# Substitutions in a minibinder against an Acidobacteriota carrier domain

The target was a carrier domain-containing protein from unclassified Acidobacteriota.

Target sequence: MSGADGIDARILAFVLERFPFARQRRVAREDSLLESGIVDSLGVLELVEFLERTFGVSVTEEDLLPENFDSIRRMAEMVDRKVAGRQPAGDV

Starting binder sequence: SPQAREYAREFPELMAGAYRLFQHTVERGRRQFGITDAEIEELRERVFGKAAELFERSVRARQ

Folding the sequences together gives this model.
């Protein structure tokens, strides 16, 4: 699997470390984080901070939609789009 | 100043996004998890505090 898996893996690692119920529930890439209650709106903003710091992307007001953060896959897709728009070396 | 005018415009936009996320959490929390008014108020304070932190960091990064 390609560079998208690297983004997924890094997001998953943060989610498992930061949100105790995510590790307890063995959250997978497609699992709902918001619907399940594992991540709340504060958690989303913590994820925003992580994504910006880790991937060098900017999360705008337009991006702050529940559906964009509802799973690791959705966040990885958002990051991938933003990274691809910048042409960064890490997008593999 | 130009920075102050940009701050005044961009800050409400980020707060609107944070508010939308907060409302989603509250609506689901009431429906599925029975969250209390006290928990909602605590969440509100922490969400908007964090949003303000992110905005200030964003502004510094552009300077």
């Amino acid at each position: 699997m390609s560079g998208a898996d690297g983004i997924d893996a890094r997001i998953l690692a943060f989610v498992l470390e930061r949100f105790p119920f995510a590790r307890q529930r063995r959250v997978a890439r497609e699992d709902s984080l918001l619907e399940s209650g594992i991540v709340d709106s504060l958690g989303v903003l913590e994820l925003v901070e992580f994504l910006e710091r880790t991937f060098g992307v900017s999360v705008t007001e337009e991006d702050l939609l529940p559906e964009n953060f509802d799973s690791i896959r959705r966040m990885a897709e958002m990051v991938d789009r933003k990274v691809a728009g910048r042409q960064p070396a890490g997008d593999v | 100043s130009p920075q102050a005018r940009e701050y005044a415009r961009e800050f409400p936009e980020l707060m609107a996004g944070a508010y939308r996320l907060f409302q989603h959490t509250v609506e689901r929390g009431r429906r599925q998890f029975g969250i209390t008014d006290a928990e909602i108020e605590e969440l509100r304070e922490r969400v908007f505090g964090k949003a303000a932190e992110l905005f200030e960091r964003s502004v510094r990064a552009r300077q």

All structures and outcomes described here were computed, not measured.

## Design 1: F33L and V47Y

Predicted affinity with F33L and V47Y fell far below that of the starting sequence, the first parent. Binder Phe33, in helix 1, had rested on target Gly37, and binder Val47, in helix 2, on target Ser41 and Leu42. The variant could not be placed reliably on the target. Tyrosine may have been too bulky for valine's space, but either substitution could have been responsible.

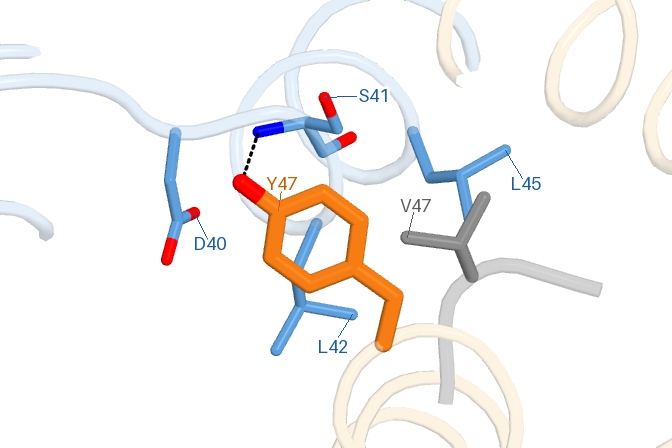
V47Y beside target Asp40, Ser41, Leu42 and Leu45, with the old side chain gray, the new one orange and target residues blue. These views use one predicted model apiece and draw its polar contacts as dashes; some don't hold up in repeat predictions, and the text doesn't count them.

## Design 2: R28N and R57E

With R28N and R57E, predicted binding weakened sharply. Binder Arg28, in helix 1, had hydrogen-bonded to the target's Leu34 backbone and leaned on its Glu35. Binder Arg57, in helix 2, had grazed target Glu49 and Glu52. A glutamate facing those acids may have been repelled, although no dependable model of the complex emerged to check this.

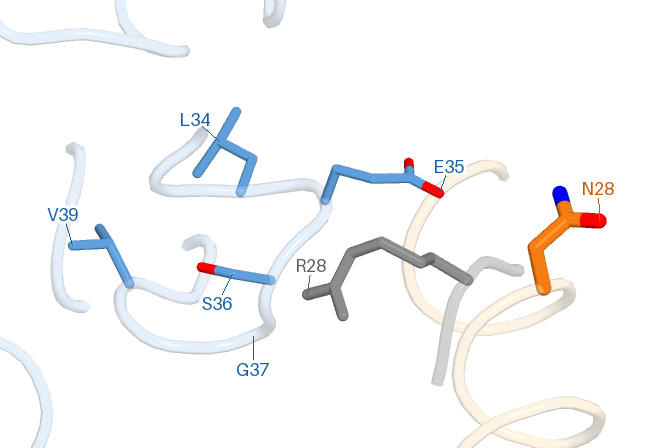
R28N laid onto the parent's pose, near target Leu34, Glu35 and Gly37.

## Design 3: S58R

The predicted effect of S58R was favorable for binding. Binder Ser58, in helix 2, had made no lasting contact. The longer, positively charged arginine formed a salt bridge with target Glu52 and a hydrogen bond to the backbone of target Val59. These apparently outweighed the loss of packing between binder Leu54 and target Leu45, and this design became the parent sequence.

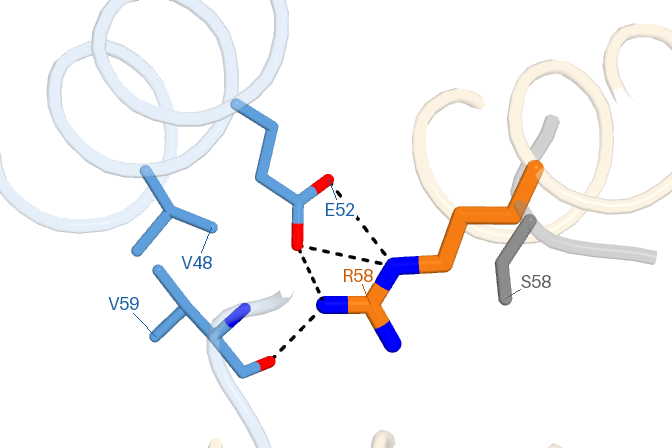
S58R with target Val48, Glu52 and Val59.

## Design 4: E45R and A61E

Predicted affinity with E45R and A61E improved over the parent sequence, and both helix 2 substitutions were kept. Binder position 45 had no stable target contact before or after. The binder's new Glu61 formed a salt bridge with target Arg53, which alanine could not offer. That pairing was a plausible source of the gain, though neither substitution was tested alone.

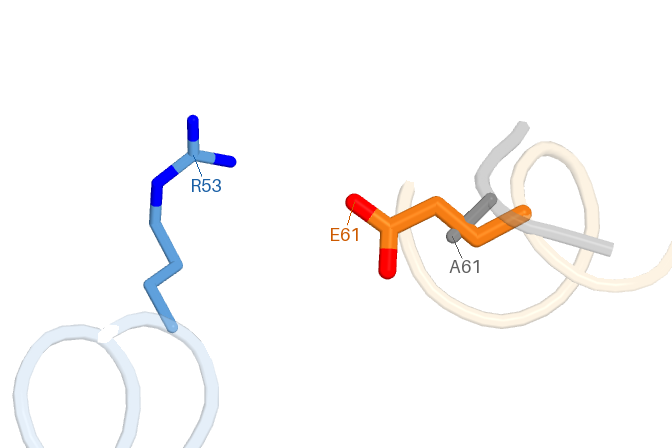
A61E with target Arg53.

## Design 5: R20D and R28F

With R20D and R28F, modelled binding weakened. Binder Arg20, in helix 1, had held target Glu61 through a salt bridge and a backbone hydrogen bond, and the short, negative aspartate kept neither. Binder Phe28 still lay against target Glu35, but its ring could not replace the hydrogen bond to target Leu34. Either loss may have mattered.

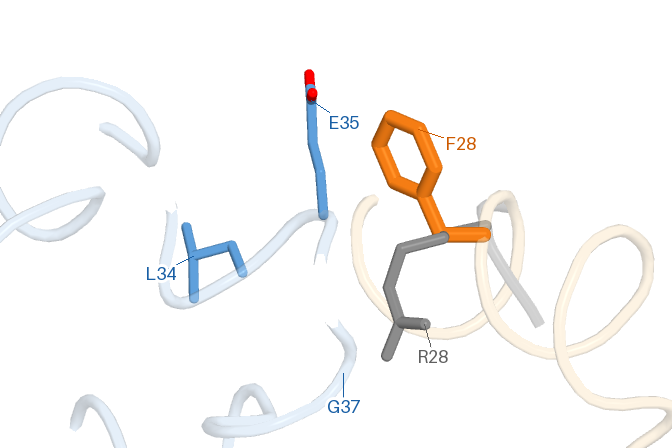
R28F with target Leu34, Glu35 and Gly37.

## Design 6: L43M

The computed effect of L43M was unfavorable for binding. Binder Leu43, in helix 2, had only brushed target Asp40, Ser41 and Leu42, and methionine made no consistent contact. So small a change in contacts did not readily explain the result.

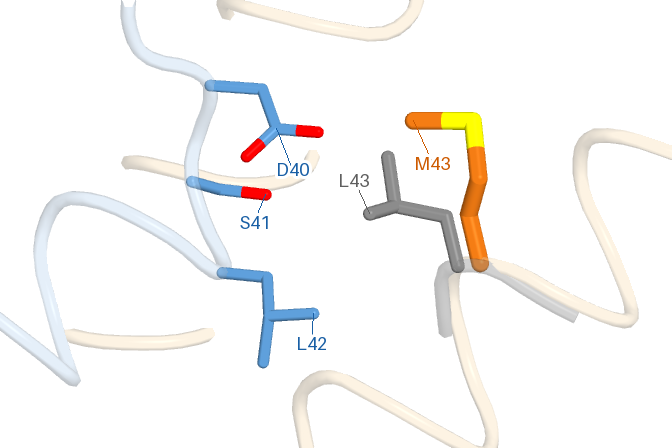
L43M with target Asp40, Ser41 and Leu42.

## Design 7: G17P and L21V

Predicted affinity with G17P and L21V diminished greatly versus the parent sequence, and the binder's placement became uncertain. In helix 1, binder Gly17 had skimmed target Glu61 and Leu64, while binder Leu21 had nestled against target Val44, Leu64 and Pro66. Proline lacks the backbone hydrogen that a helix needs and may have distorted this one. The smaller valine may also have left the hydrophobic patch poorly covered.

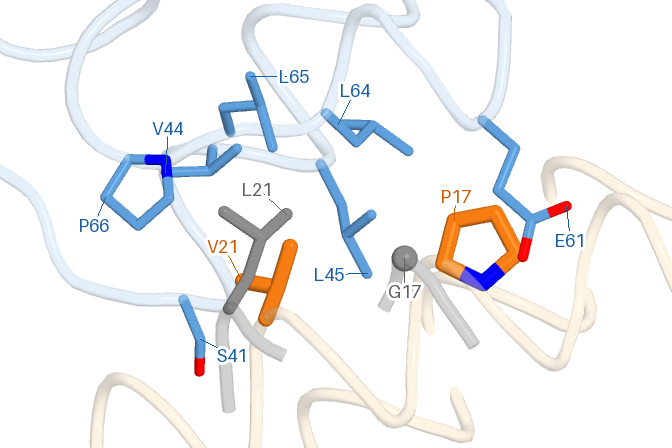
G17P and L21V with target Val44, Glu61, Leu64, Pro66 and their neighbors.

## Design 8: K50R and R57H

With K50R and R57H, predicted binding weakened greatly. In helix 2, binder Lys50 had lain across target Leu42, Leu45 and Glu46 and formed a salt bridge with target Glu49. Arginine kept all but the Glu46 contact. Binder His57 removed a positive charge near target Arg53 but only grazed target Glu49, and binder Glu61 lost its bridge to that Arg53. The penalty could not be assigned to either substitution alone.

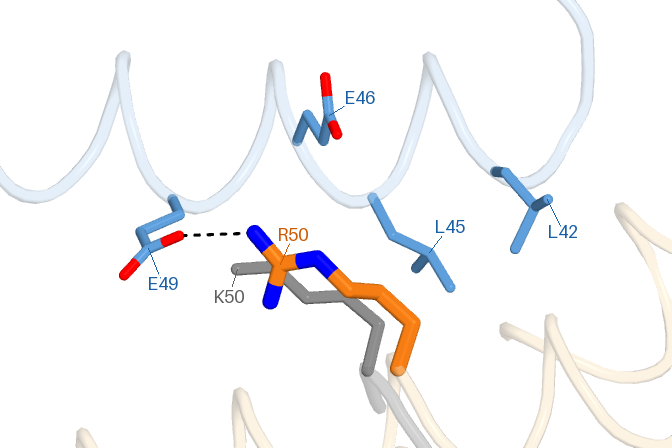
K50R with target Leu42, Leu45, Glu46 and Glu49.

## Design 9: Y7E and L54I

The predicted effect of Y7E and L54I was favorable for binding, and both entered the parent sequence. Binder position 7, in helix 1, made no lasting contact in either form. In helix 2, binder Leu54 had touched target Val48 and Glu49, whereas isoleucine touched target Leu45 and Glu49. Branching closer to the backbone may have suited this surface, although a contribution from Y7E could not be excluded.

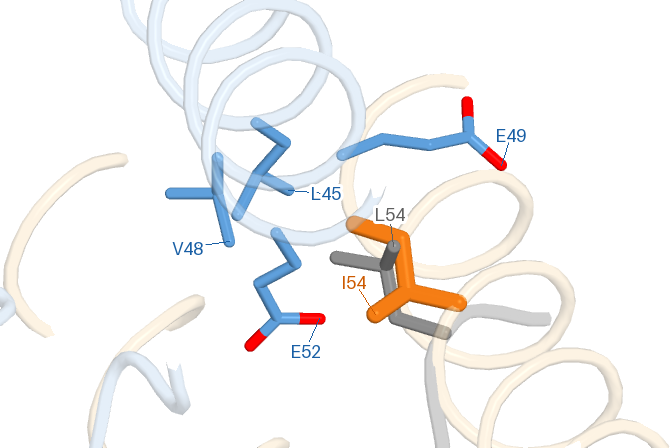
L54I with target Leu45, Val48, Glu49 and Glu52.

## Design 10: I54L and R58S

Predicted affinity with I54L and R58S dropped far below that of the parent sequence. Both restored starting residues. Binder Leu54 still met target Leu45, Val48 and Glu49, but binder Ser58 gave up the bonds to target Glu52 and Val59, and binder Arg57 stopped resting on target Arg53. Since S58R alone had helped earlier, losing that arginine probably explained at least part of the drop.

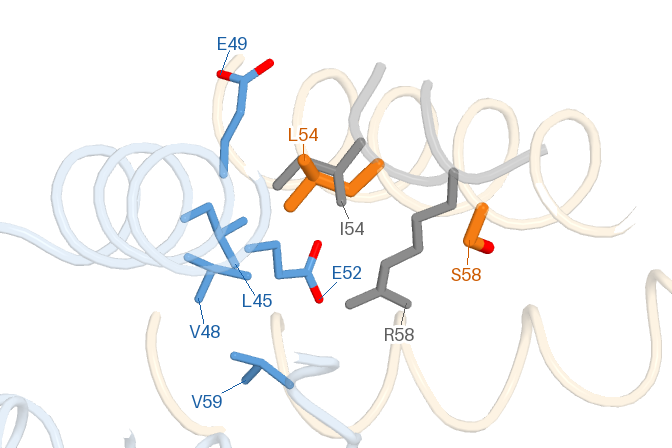
I54L and R58S with target Leu45, Val48, Glu49, Glu52 and Val59.

## Design 11: L21I and R28N

With L21I and R28N, predicted binding improved, and both were carried forward. Binder Ile21 kept leucine's contacts with target Val44, Leu64 and Pro66 and added target Ser41 and Leu65. Binder Asn28 hydrogen-bonded to target Glu35 in place of the Leu34 backbone.

Nearby, binder Ala18 gained contact with target Leu45, binder His24 hydrogen-bonded to target Glu35, and binder Thr25 traded its bond to target Ser41's backbone for packing against that residue. Helix 1 seemed to fit better overall, though neither substitution could take sole credit. Because R28N was tolerated here, R57E became the likelier cause of the loss in design 2.

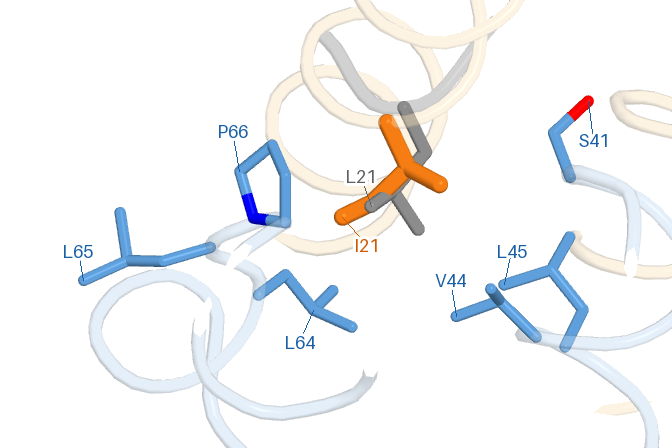
L21I with target Ser41, Val44, Leu45, Leu64, Leu65 and Pro66.

## Design 12: T25Q and E56L

The modelled effect of T25Q and E56L was unfavorable for binding. Binder Thr25 had touched and hydrogen-bonded to target Ser41. Glutamine did the same, while also reaching that residue's backbone and target Asp40. Binder position 56, in helix 2, had no stable contact either way, so the contacts left the decline unexplained.

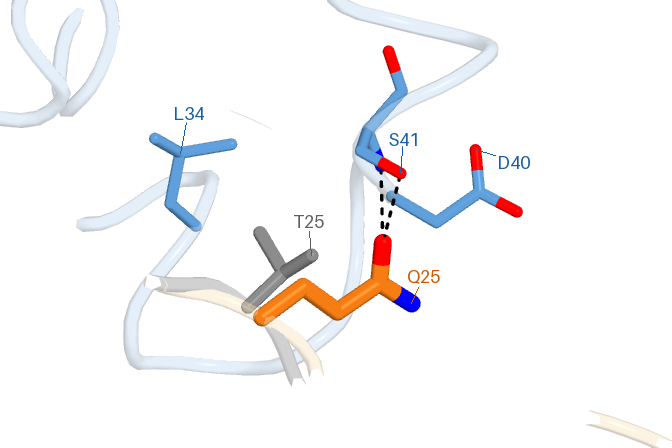
T25Q with target Leu34, Asp40 and Ser41.

## Design 13: L14Y and L43F

Predicted affinity with L14Y and L43F diminished sharply versus the parent sequence. Binder Tyr14, in helix 1, pressed against target Leu64, which leucine had only skimmed, while binder Phe43 lost the light contacts with target Asp40, Ser41 and Leu42. Binder His24, Thr25 and Asn28 gained packing against target Leu34, Asp40 and Glu35, respectively, but binder Ala18 left target Leu45 and binder Lys50 left target Glu46. One or both bulky rings may have shifted the binder into a poorer fit.

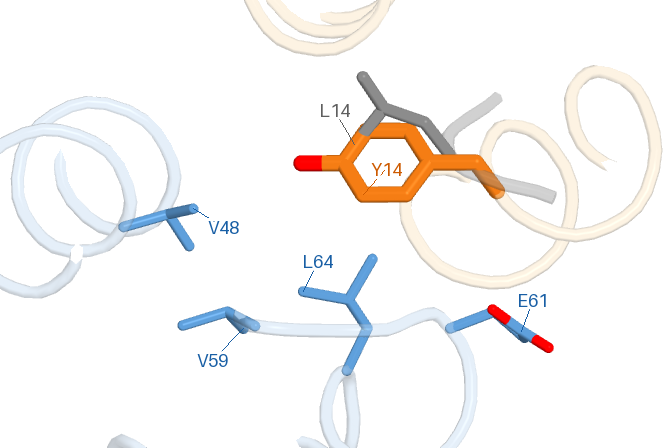
L14Y with target Val48, Val59, Glu61 and Leu64.

## Design 14: E13D and F33L

With E13D and F33L, computed binding weakened. Binder position 13, in helix 1, stayed against target Glu61 despite the shorter side chain. Binder Leu33 scarcely reached target Gly37, where phenylalanine had rested. Glycine leaves the backbone exposed, and a flat ring may cover it better. Both designs containing F33L fared poorly, but neither isolated it.

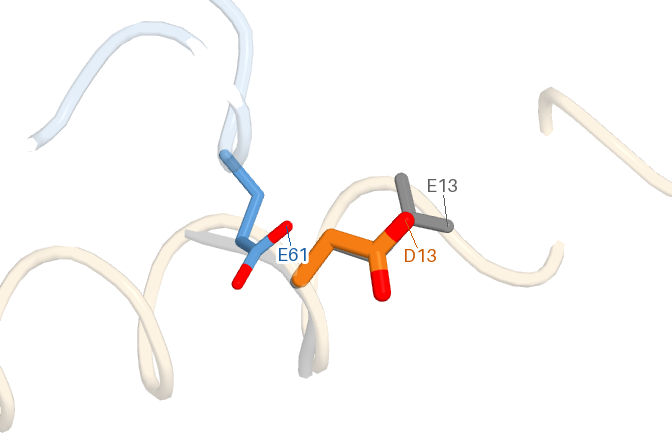
E13D with target Glu61.

## Design 15: K50N

The predicted effect of K50N was strongly unfavorable for binding, and no reliable bound arrangement was found. Binder Lys50 had supplied both a hydrocarbon stem for target Leu42, Leu45 and Glu46 and a charged tip for target Glu49. Asparagine, being short and neutral, could presumably do neither job.

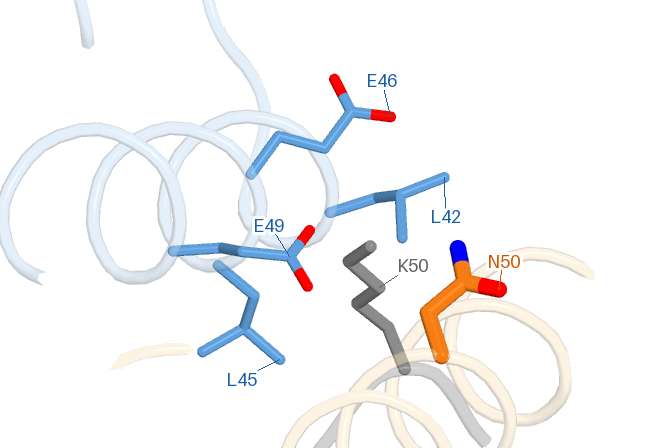
K50N laid onto the parent's pose, with target Leu42, Leu45, Glu46 and Glu49.

## Design 16: F22L and K50V

Predicted affinity with F22L and K50V fell far below that of the parent sequence, again without a trustworthy complex. Binder Phe22, in helix 1, had made only glancing contact with target Ser41. Valine at binder position 50 lacked lysine's reach and charge, making it the likelier cause, although F22L may have contributed.

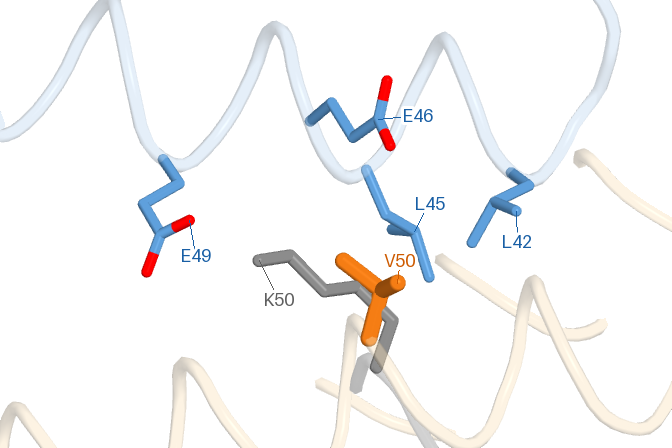
K50V laid onto the parent's pose, with target Leu42, Leu45, Glu46 and Glu49.

## Design 17: T25Q

With T25Q alone, predicted binding weakened, so E56L was not needed to explain design 12. Binder Gln25 again added contact with target Asp40 and a hydrogen bond to the target's Ser41 backbone. Extra contacts did not make a better design, perhaps because the longer, more flexible side chain was costly to accommodate.

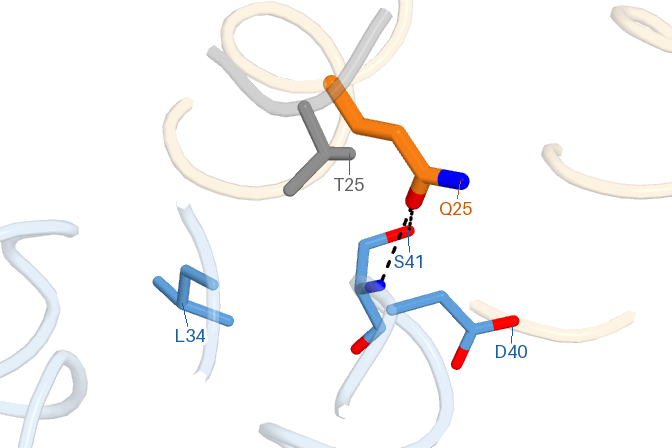
T25Q beside target Leu34, Asp40 and Ser41.

## Design 18: K50I

The computed effect of K50I was strongly unfavorable for binding. Binder Ile50 still touched target Leu42 and Leu45 but lost the contact with target Glu46 and the salt bridge to target Glu49. Binder Thr25 regained its bond to the target's Ser41 backbone, which did not compensate. Hydrophobic packing alone thus appeared insufficient at position 50.

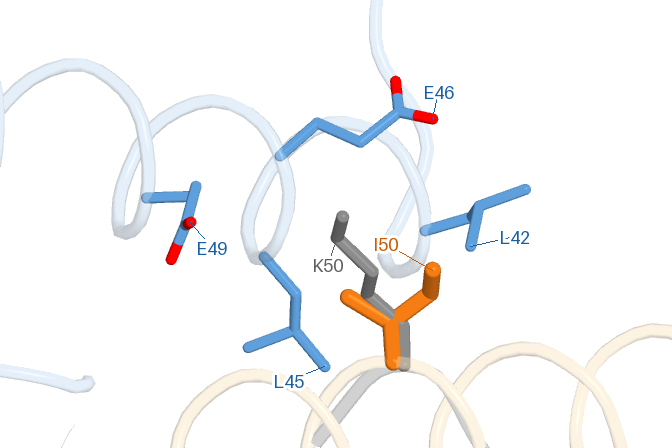
K50I with target Leu42, Leu45, Glu46 and Glu49.

## The final sequence and what the target favored

Design 11 was the best overall, with predicted binding far better than at the start. It carried Y7E, L21I, R28N, E45R, L54I, S58R and A61E.

Final binder sequence: SPQAREEAREFPELMAGAYRIFQHTVENGRRQFGITDAEIEELRRRVFGKAAEIFERRVRERQ

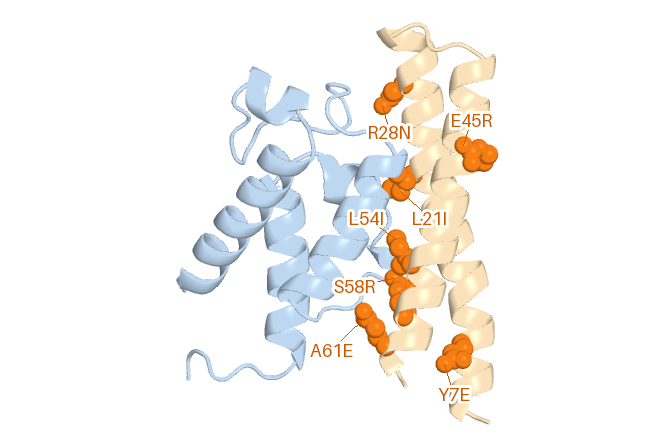
The final complex, with the target pale blue, the binder pale orange and side chains that differ from the start as orange spheres.

On binder helix 2, the predictions favored long, positive side chains facing the target's acids: Lys50 for target Glu49, Arg57 for target Glu49 and Glu52, and Arg58 for target Glu52 and the Val59 backbone. Every design replacing Lys50 fared far worse, although arginine and valine were tried only alongside other substitutions. Binder Val47 and Ile54 supplied hydrophobic cover for target Leu45. Binder Glu61 was retained, but its salt bridge was absent from the final model.

On binder helix 1, the predictions favored a branched hydrophobic residue, Ile21, against target Val44 and Leu64 through Pro66. Around it, binder Arg20 paired with target Glu61, binder His24 and Asn28 hydrogen-bonded to target Glu35, the compact binder Thr25 met target Ser41, and the ring of binder Phe33 covered target Gly37.

Single substitutions argued against methionine at binder position 43, glutamine at 25, and shorter, uncharged residues at 50. With less certainty, paired substitutions argued against acids at 20 and 57, proline at 17, leucine at 33, and aromatic rings at 14, 43 and 47.